The target is the flagellar FliJ protein from a Myxococcales bacterium.

Target sequence: MKRFRFRLSALLQVKTRNRQEAEQAFAACQRELLAGLDALGRLDERLQKGFTVHDPQMQRTEEAYLGRLRVQRQDQAQKVAQLQKQLQQASGAMMQAKREEESVLSLRDKAQEQWRRDALKEAQSTLDDMGYRAGI

Starting nanobody binder, numbered sequentially along the chain: DVQLVESGGGLVQPGGSLRLSCAASESISSIDTMAWYRQGPGEQRELVAVILSSGSTYYADSVKGRFTISRDNAKNMVYLLMSNLRPEDTAVYYCNRFFEPPWGQGTQVTVSS

Backbone model:
Amino acid sequence: MKRFRFRLSALLQVKTRNRQEAEQAFAACQRELLAGLDALGRLDERLQKGFTVHDPQMQRTEEAYLGRLRVQRQDQAQKVAQLQKQLQQASGAMMQAKREEESVLSLRDKAQEQWRRDALKEAQSTLDDMGYRAGI
Amino acid sequence: DVQLVESGGGLVQPGGSLRLSCAASESISSIDTMAWYRQGPGEQRELVAVILSSGSTYYADSVKGRFTISRDNAKNMVYLLMSNLRPEDTAVYYCNRFFEPPWGQGTQVTVSS
């Protein structure tokens, strides 16, 4: 019976967990940025509406309302900029975690292939001792 | 999985126009968001425009009113129509599924007299 055991299996489990966590963090950042862009779009719609009917007696109230909306819009735009930076950082972290996992997976693949070749050599030697023709 | 290839960049004078294209290797009709990004020399990539599958669009303040993003799901294409170009629009432009690696090679836009 063949038994392959990878000496770095615990390290691989850690790298796999790190990749999964980084992927989840990246997806969360994407959702936050989308929500932030949606909020910014709603503020832009309210600013475009403004006041379509001008009433001279209401001019100060209109200016105060639009001024408050512009401040809110500016604050939301800063949040979006920060979310874009966070998404870039999460993307980089995700790519790094993927590379680290793949490096260990490559070592496992090489170890498994060497084990397979050693098993075939042992099987061939056993068949030669018994007078069998070698299989592949 | 989906490969995105940017094209349509070039050299243009200030005030000119360009239309960038992004060709997808697979159907984009199920993709919730498509976006254009740009990166100037020594700068970080910045979001330029987003289009949702619903058709809703969002633009960076620096390009609002001058750039238009659109998508053609039947042709698997995303476009960026750039008008009234300025020297500060000079950058490599990238099409992406919302900052999702890997990135394509991008297309260079240079605005200079």
């Amino acid at each position: 019976m063949k038994r392959f055991r990878f000496r770095l299996s615990a390290l691989l489990q850690v790298k796999t967990r790190n990749r999964q966590e980084a992927e989840q963090a990246f997806a969360a950042c994407q959702r936050e940025l989308l929500a932030g862009l949606d909020a910014l779009g709603r503020l832009d719609e309210r600013l475009q509406k403004g006041f379509t009917v001008h009433d001279p007696q209401m001019q100060r109230t209109e200016e105060a309302y639009l001024g408050r909306l512009r401040v809110q819009r500016q604050d939301q735009a800063q949040k979006v900029a920060q979310l874009q930076k966070q998404l870039q950082q999460a993307s980089g972290a995700m790519m790094q975690a993927k590379r680290e996992e793949e490096s260990v997976l490559s070592l496992r693949d090489k170890a498994q292939e060497q084990w397979r070749r050693d098993a075939l050599k042992e099987a061939q030697s056993t068949l030669d001792d018994m007078g069998y023709r070698a299989g592949i | 999985d989906v490969q995105l290839v940017e094209s349509g960049g070039g050299l243009v004078q200030p005030g000119g126009s360009l239309r960038l294209s992004c060709a997808a290797s697979e159907s984009i009709s199920s993709i919730d968001t498509m976006a254009w990004y740009r990166q100037g020399p020594g700068e970080q990539r910045e979001l330029v425009a987003v289009i949702l599958s619903s058709g809703s669009t969002y633009y960076a303040d620096s390009v609002k009113g001058r750039f238009t993003i659109s998508r053609d799901n039947a042709k698997n294409m995303v476009y960026l129509l750039m008008s009234n170009l300025r020297p500060e629009d000079t950058a490599v432009y990238y099409c992406n599924r919302f900052f999702e690696p890997p990135w394509g090679q991008g297309t260079q836009v240079t605005v200079s007299s």

All structures and effects described here are computed by a structural model and, though plausible, have not been checked by experiment.

## Mutant 1: Y58V

Y58, in the binder's CDR2, rests against target L37. With valine in its place, the modelled interface deteriorates, and the starting design is kept. The mutant cannot be placed reliably on the target, perhaps because a short, branched side chain cannot cover the surface that the ring does.

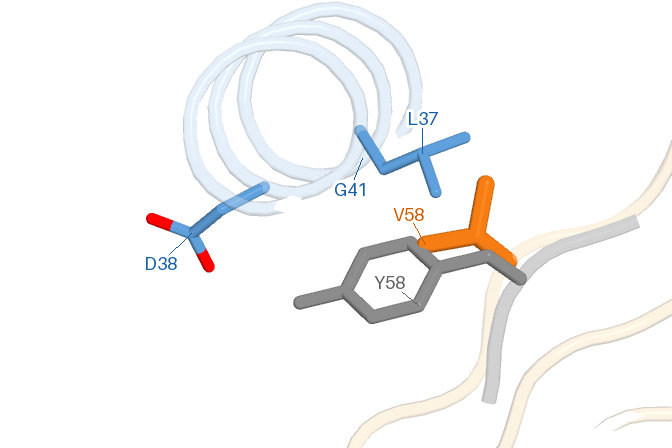
Y58V beside target L37, D38 and G41, with the old side chain in gray, the new one in orange and target residues in blue. These views use one predicted model apiece and draw its polar contacts as dashes; the discussion ignores those that don't recur across predictions.

## Mutant 2: F99I

F99, in CDR3, lies against target L87 and Q88. Isoleucine here is strongly disfavored by the calculation, and no dependable binding mode emerges. Both residues are hydrophobic, so the size and flat shape of the ring probably matter.

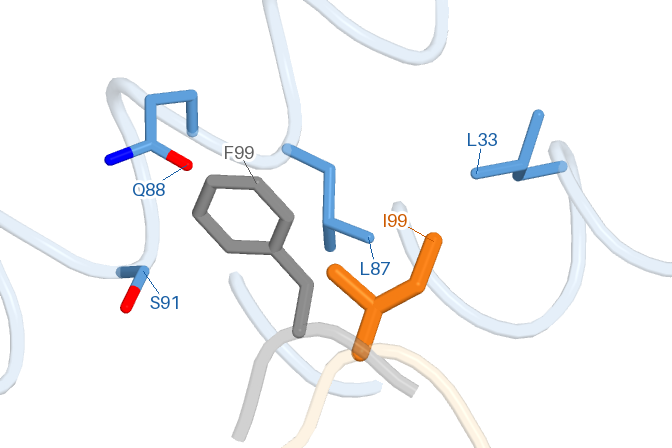
F99I with target L33, L87, Q88 and S91.

## Mutant 3: Y58F

This change removes only the hydroxyl from the binder ring that touches target L37. It is predicted to destabilize the complex, whose geometry becomes uncertain. The hydroxyl has no steady hydrogen bond to the target in the starting model, so the contacts do not explain the loss.

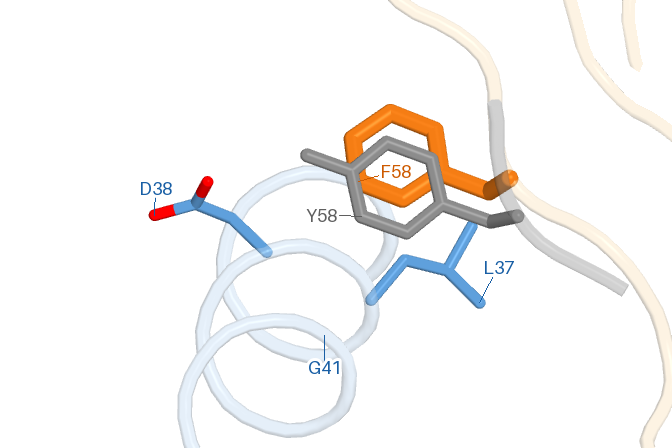
Y58F with target L37, D38 and G41.

## Mutant 4: P101S

P101, in CDR3, contacts target F26, M94 and M95. Serine is predicted to be severely damaging and leaves the binder's position unresolved. A small, polar residue probably suits this hydrophobic patch poorly, and it also frees a backbone that proline restrains.

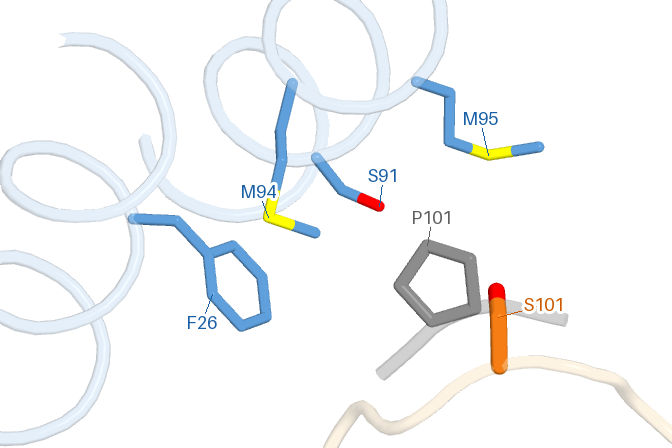
P101S with target F26, S91, M94 and M95.

## Mutant 5: F99L

Leucine replaces the CDR3 ring that meets target L87 and Q88. The modelled interface deteriorates sharply, with no trustworthy arrangement of the chains. Leucine fares as isoleucine does despite its different branching, which suggests a need for the aromatic ring.

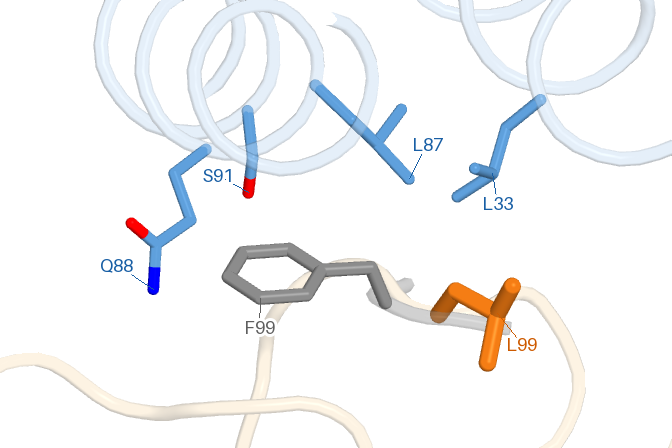
F99L laid onto the earlier design's pose, with target L33, L87, Q88 and S91.

## Mutant 6: S56R

S56, in CDR2, has no consistent contact with the target. Arginine is predicted to stabilize the complex, and this mutant becomes the best design so far. R56 forms a salt bridge with target D38, although it also approaches the positive target R42. The long cationic side chain appears to reach an acidic partner that serine leaves unused.

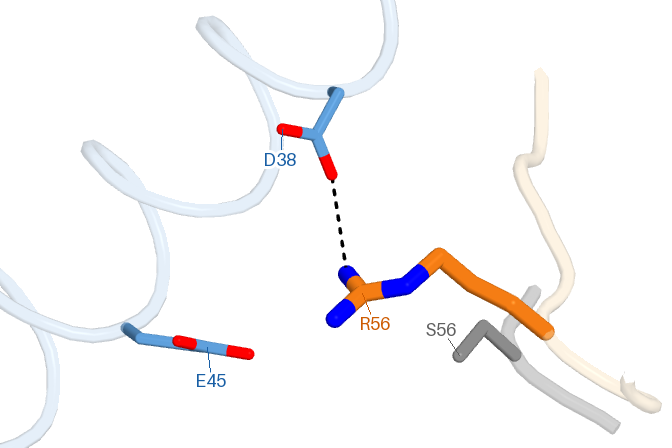
S56R with target D38 and E45.

## Mutant 7: Y58S

In the S56R background, binder Y58 lies against target L37 and D38 and hydrogen-bonds to D38. The calculation strongly disfavors serine, for which it finds no reliable placement of the binder. Serine keeps a hydroxyl but presumably lacks the reach and packing surface of tyrosine.

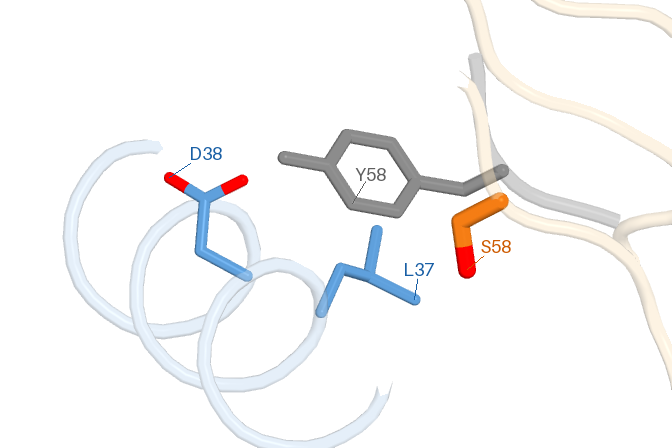
Y58S with target L37 and D38.

## Mutant 8: L52Y

L52, in CDR2, only grazes target L34 in the best design so far. On changing it to tyrosine, the modelled interface deteriorates. Y52 does pack against L34, but binder Y58 loses its packing and hydrogen bond with target D38, and binder framework residue L47 loses a backbone hydrogen bond to target Q84. The larger side chain may shift the binder without enough compensation.

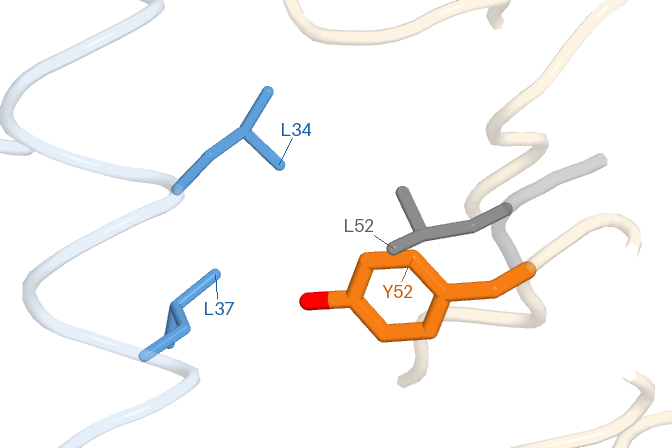
L52Y with target L34 and L37.

## Mutant 9: L52F

Phenylalanine replaces the same leucine at the edge of target L34. The change is predicted to be tolerated, with no clear gain, and is not carried forward. F52 meets target L34 and L37, while binder T33 gains contact with L34 and binder Y58 with target L40. The contacts lost with L52Y are lost here too, so the difference may lie in the added packing, or in a cost of placing tyrosine's hydroxyl near leucines.

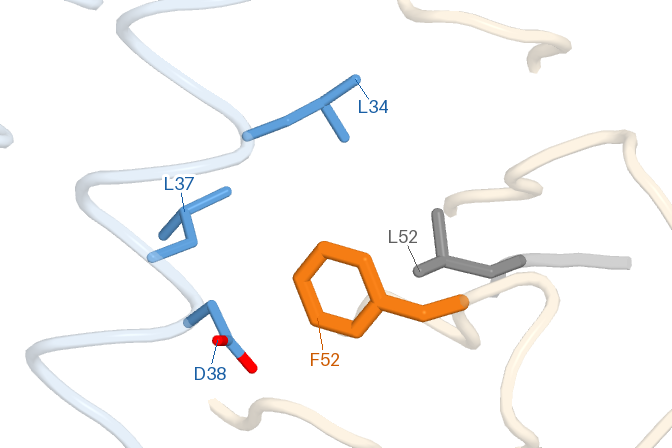
L52F with target L34, L37 and D38.

## Mutant 10: P101Q

Binder P101, which now rests on target M94 and M95, becomes glutamine. This is predicted to destabilize the complex greatly, and the model cannot settle on a binding mode. A longer polar residue serves no better than serine, pointing again to proline's rigidity or nonpolar surface.

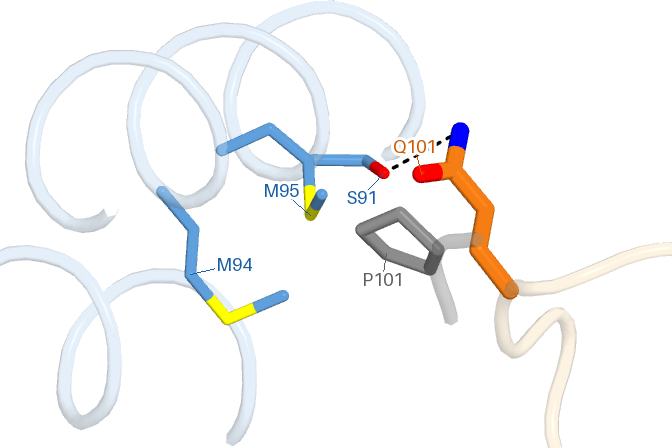
P101Q with target S91, M94 and M95.

## Mutant 11: F99I

This change recurs in the S56R background, where binder F99 touches target F26, Q84, L87 and Q88 and makes a backbone hydrogen bond to S91. Isoleucine is again predicted to be highly damaging and yields no credible complex. The CDR2 salt bridge apparently cannot make up for the missing ring.

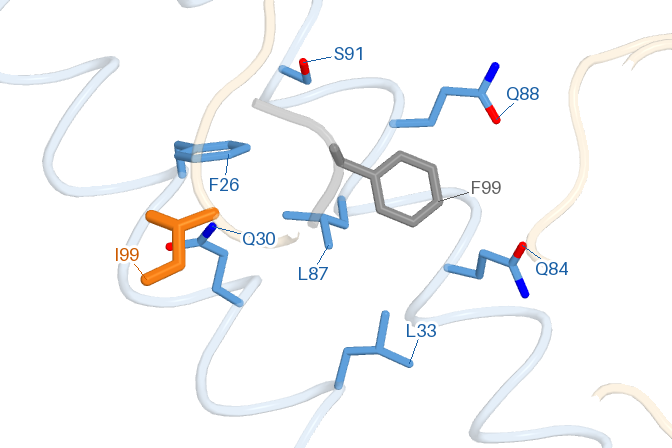
F99I laid onto the earlier design's pose, with target F26, Q30, L33, Q84, L87, Q88 and S91.

## Mutant 12: V50N

V50, in CDR2, makes only marginal contact with target L37. Asparagine is disfavored by the calculation. N50 packs against L37, binder Y58 gains target L40 and binder F99 gains target S91, while the binder's L47 and Y58 lose the same contacts as with L52Y. A polar amide pressed against leucine may cost more than the closer fit returns.

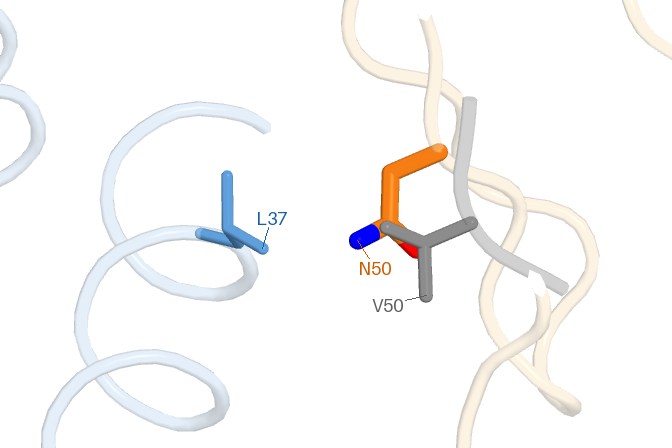
V50N with target L37.

## Mutant 13: R56H

Histidine replaces the binder arginine that pairs with target D38 near target R42. The modelled interface deteriorates, so arginine stays. H56 merely brushes target D38, R42 and E45, and the binder's L47 and Y58 contacts rearrange as with V50N. Being shorter and mostly uncharged, histidine probably cannot sustain the salt bridge.

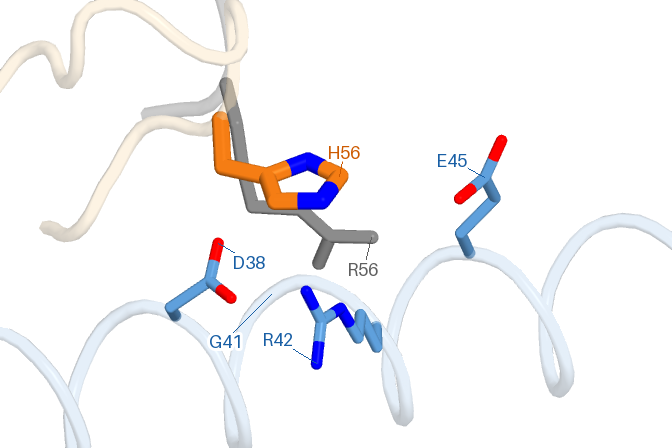
R56H with the old binder laid onto the new pose, showing target D38, G41, R42 and E45.

## Mutant 14: F98L

F98, in CDR3, contacts target Q30, L33, L34, L37 and L87 and forms a backbone hydrogen bond to Q30. Leucine is predicted to be advantageous, making S56R+F98L the best design so far.

L98 keeps the hydrogen bond but packs only against L33. Elsewhere, the binder's R56, Y58 and F99 gain packing with target D38, L40 and S91, respectively. The smaller residue may let neighboring side chains settle more comfortably. The L47 and Y58 contacts lost with L52Y disappear here as well, so their loss alone is unlikely to explain the earlier setbacks.

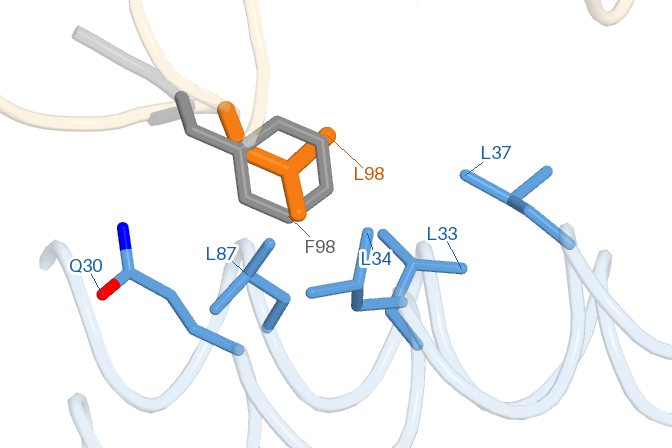
F98L with target Q30, L33, L34, L37 and L87.

## Mutant 15: F99K

Binder F99 now lies against target L87, Q88 and S91, with a backbone hydrogen bond to S91. Lysine is predicted to destabilize the complex markedly. K99 retains the backbone bond and the packing with L87 and Q88, and adds a hydrogen bond to Q88, while binder R56 gains contact with target G41. However, the packing with S91 is gone, as is a hydrogen bond from binder E100 to target Q30. A flexible, charged chain seems a poor substitute for a ring beside L87.

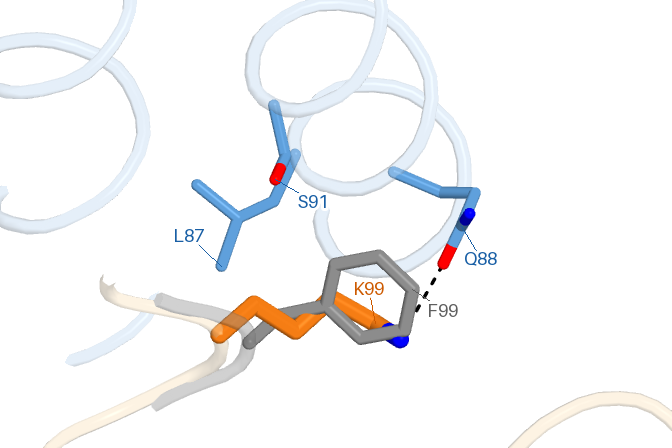
F99K with target L87, Q88 and S91.

## Mutant 16: R56K

In this background, binder R56 packs against target D38 and forms salt bridges with D38 and E45. With lysine, the modelled interface improves, and S56K+F98L becomes the best design so far. K56 pairs only with D38. Binder Y58 returns from target L40 to D38, and binder L98 gains packing with target Q30. Lysine may supply the needed charge while leaving more room for Y58, although the contacts do not settle the reason.

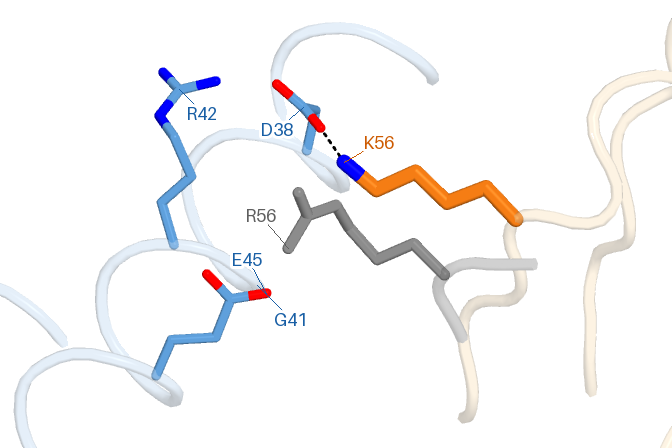
R56K with target D38, G41, R42 and E45.

## Mutant 17: Y58V

Valine is tested again at binder position 58, where tyrosine now covers target L37 and D38. The change is strongly disfavored by the calculation. V58 touches target L37 and L40, and the binder's T33, V50 and L52 gain contacts with target L34, L37 and D38, respectively. Meanwhile, binder L98 loses its backbone hydrogen bond to target Q30 and its packing with L33. Removing the ring may draw CDR2 inward at the expense of CDR3.

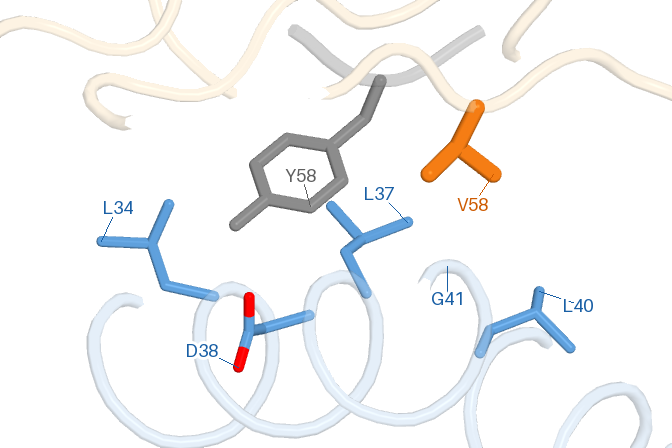
Y58V with target L34, L37, D38, L40 and G41.

## The resulting design

The best design overall is S56K+F98L. The calculation favors it by a wide margin over the start, although its predicted interface is only moderately certain.

Final sequence: DVQLVESGGGLVQPGGSLRLSCAASESISSIDTMAWYRQGPGEQRELVAVILSSGKTYYADSVKGRFTISRDNAKNMVYLLMSNLRPEDTAVYYCNRLFEPPWGQGTQVTVSS

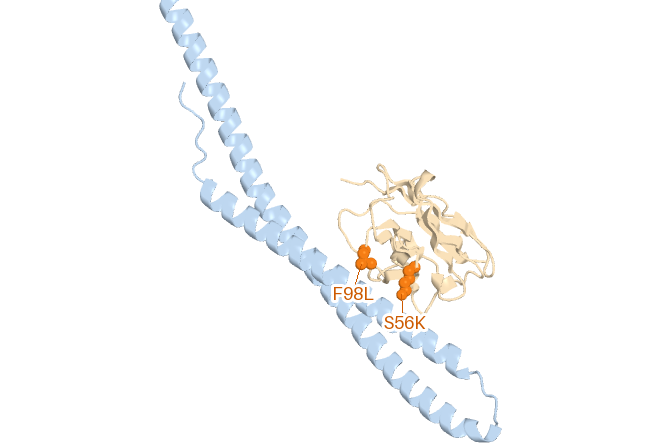
The whole final complex, with the target in pale blue, the binder in pale orange and the side chains that differ from the start as orange spheres.

## What the target wants from a binder

The predictions favor a binder that packs against the target's helical surface with both CDR3 and CDR2. In CDR3, they favor phenylalanine at 99 against target L87, Q88 and S91, and proline at 101 against target M94 and M95. At 98, leucine is preferred to the bulkier phenylalanine beside target Q30, L33 and L34. In CDR2, they favor tyrosine at 58 over target L37 and D38, and a long, positive side chain at 56 to pair with D38, with lysine ahead of arginine.

Other modelled contacts are untested by mutation. Binder R97 and E100 hydrogen-bond to target Q30, and E100 also rests on target F26. In the binder's framework, L47 touches target Q84, while D61 and K64 form salt bridges with target R73 and D44, respectively.

The predictions argue against aliphatic residues or lysine at binder position 99, serine or glutamine at 101, and valine, serine or even phenylalanine at 58. They also disfavor histidine at 56, asparagine at 50 and tyrosine at 52, where phenylalanine is merely neutral. Added contacts alone do not make a design better here, and the calculation favors keeping F99, P101 and Y58 while adjusting charge and bulk around them.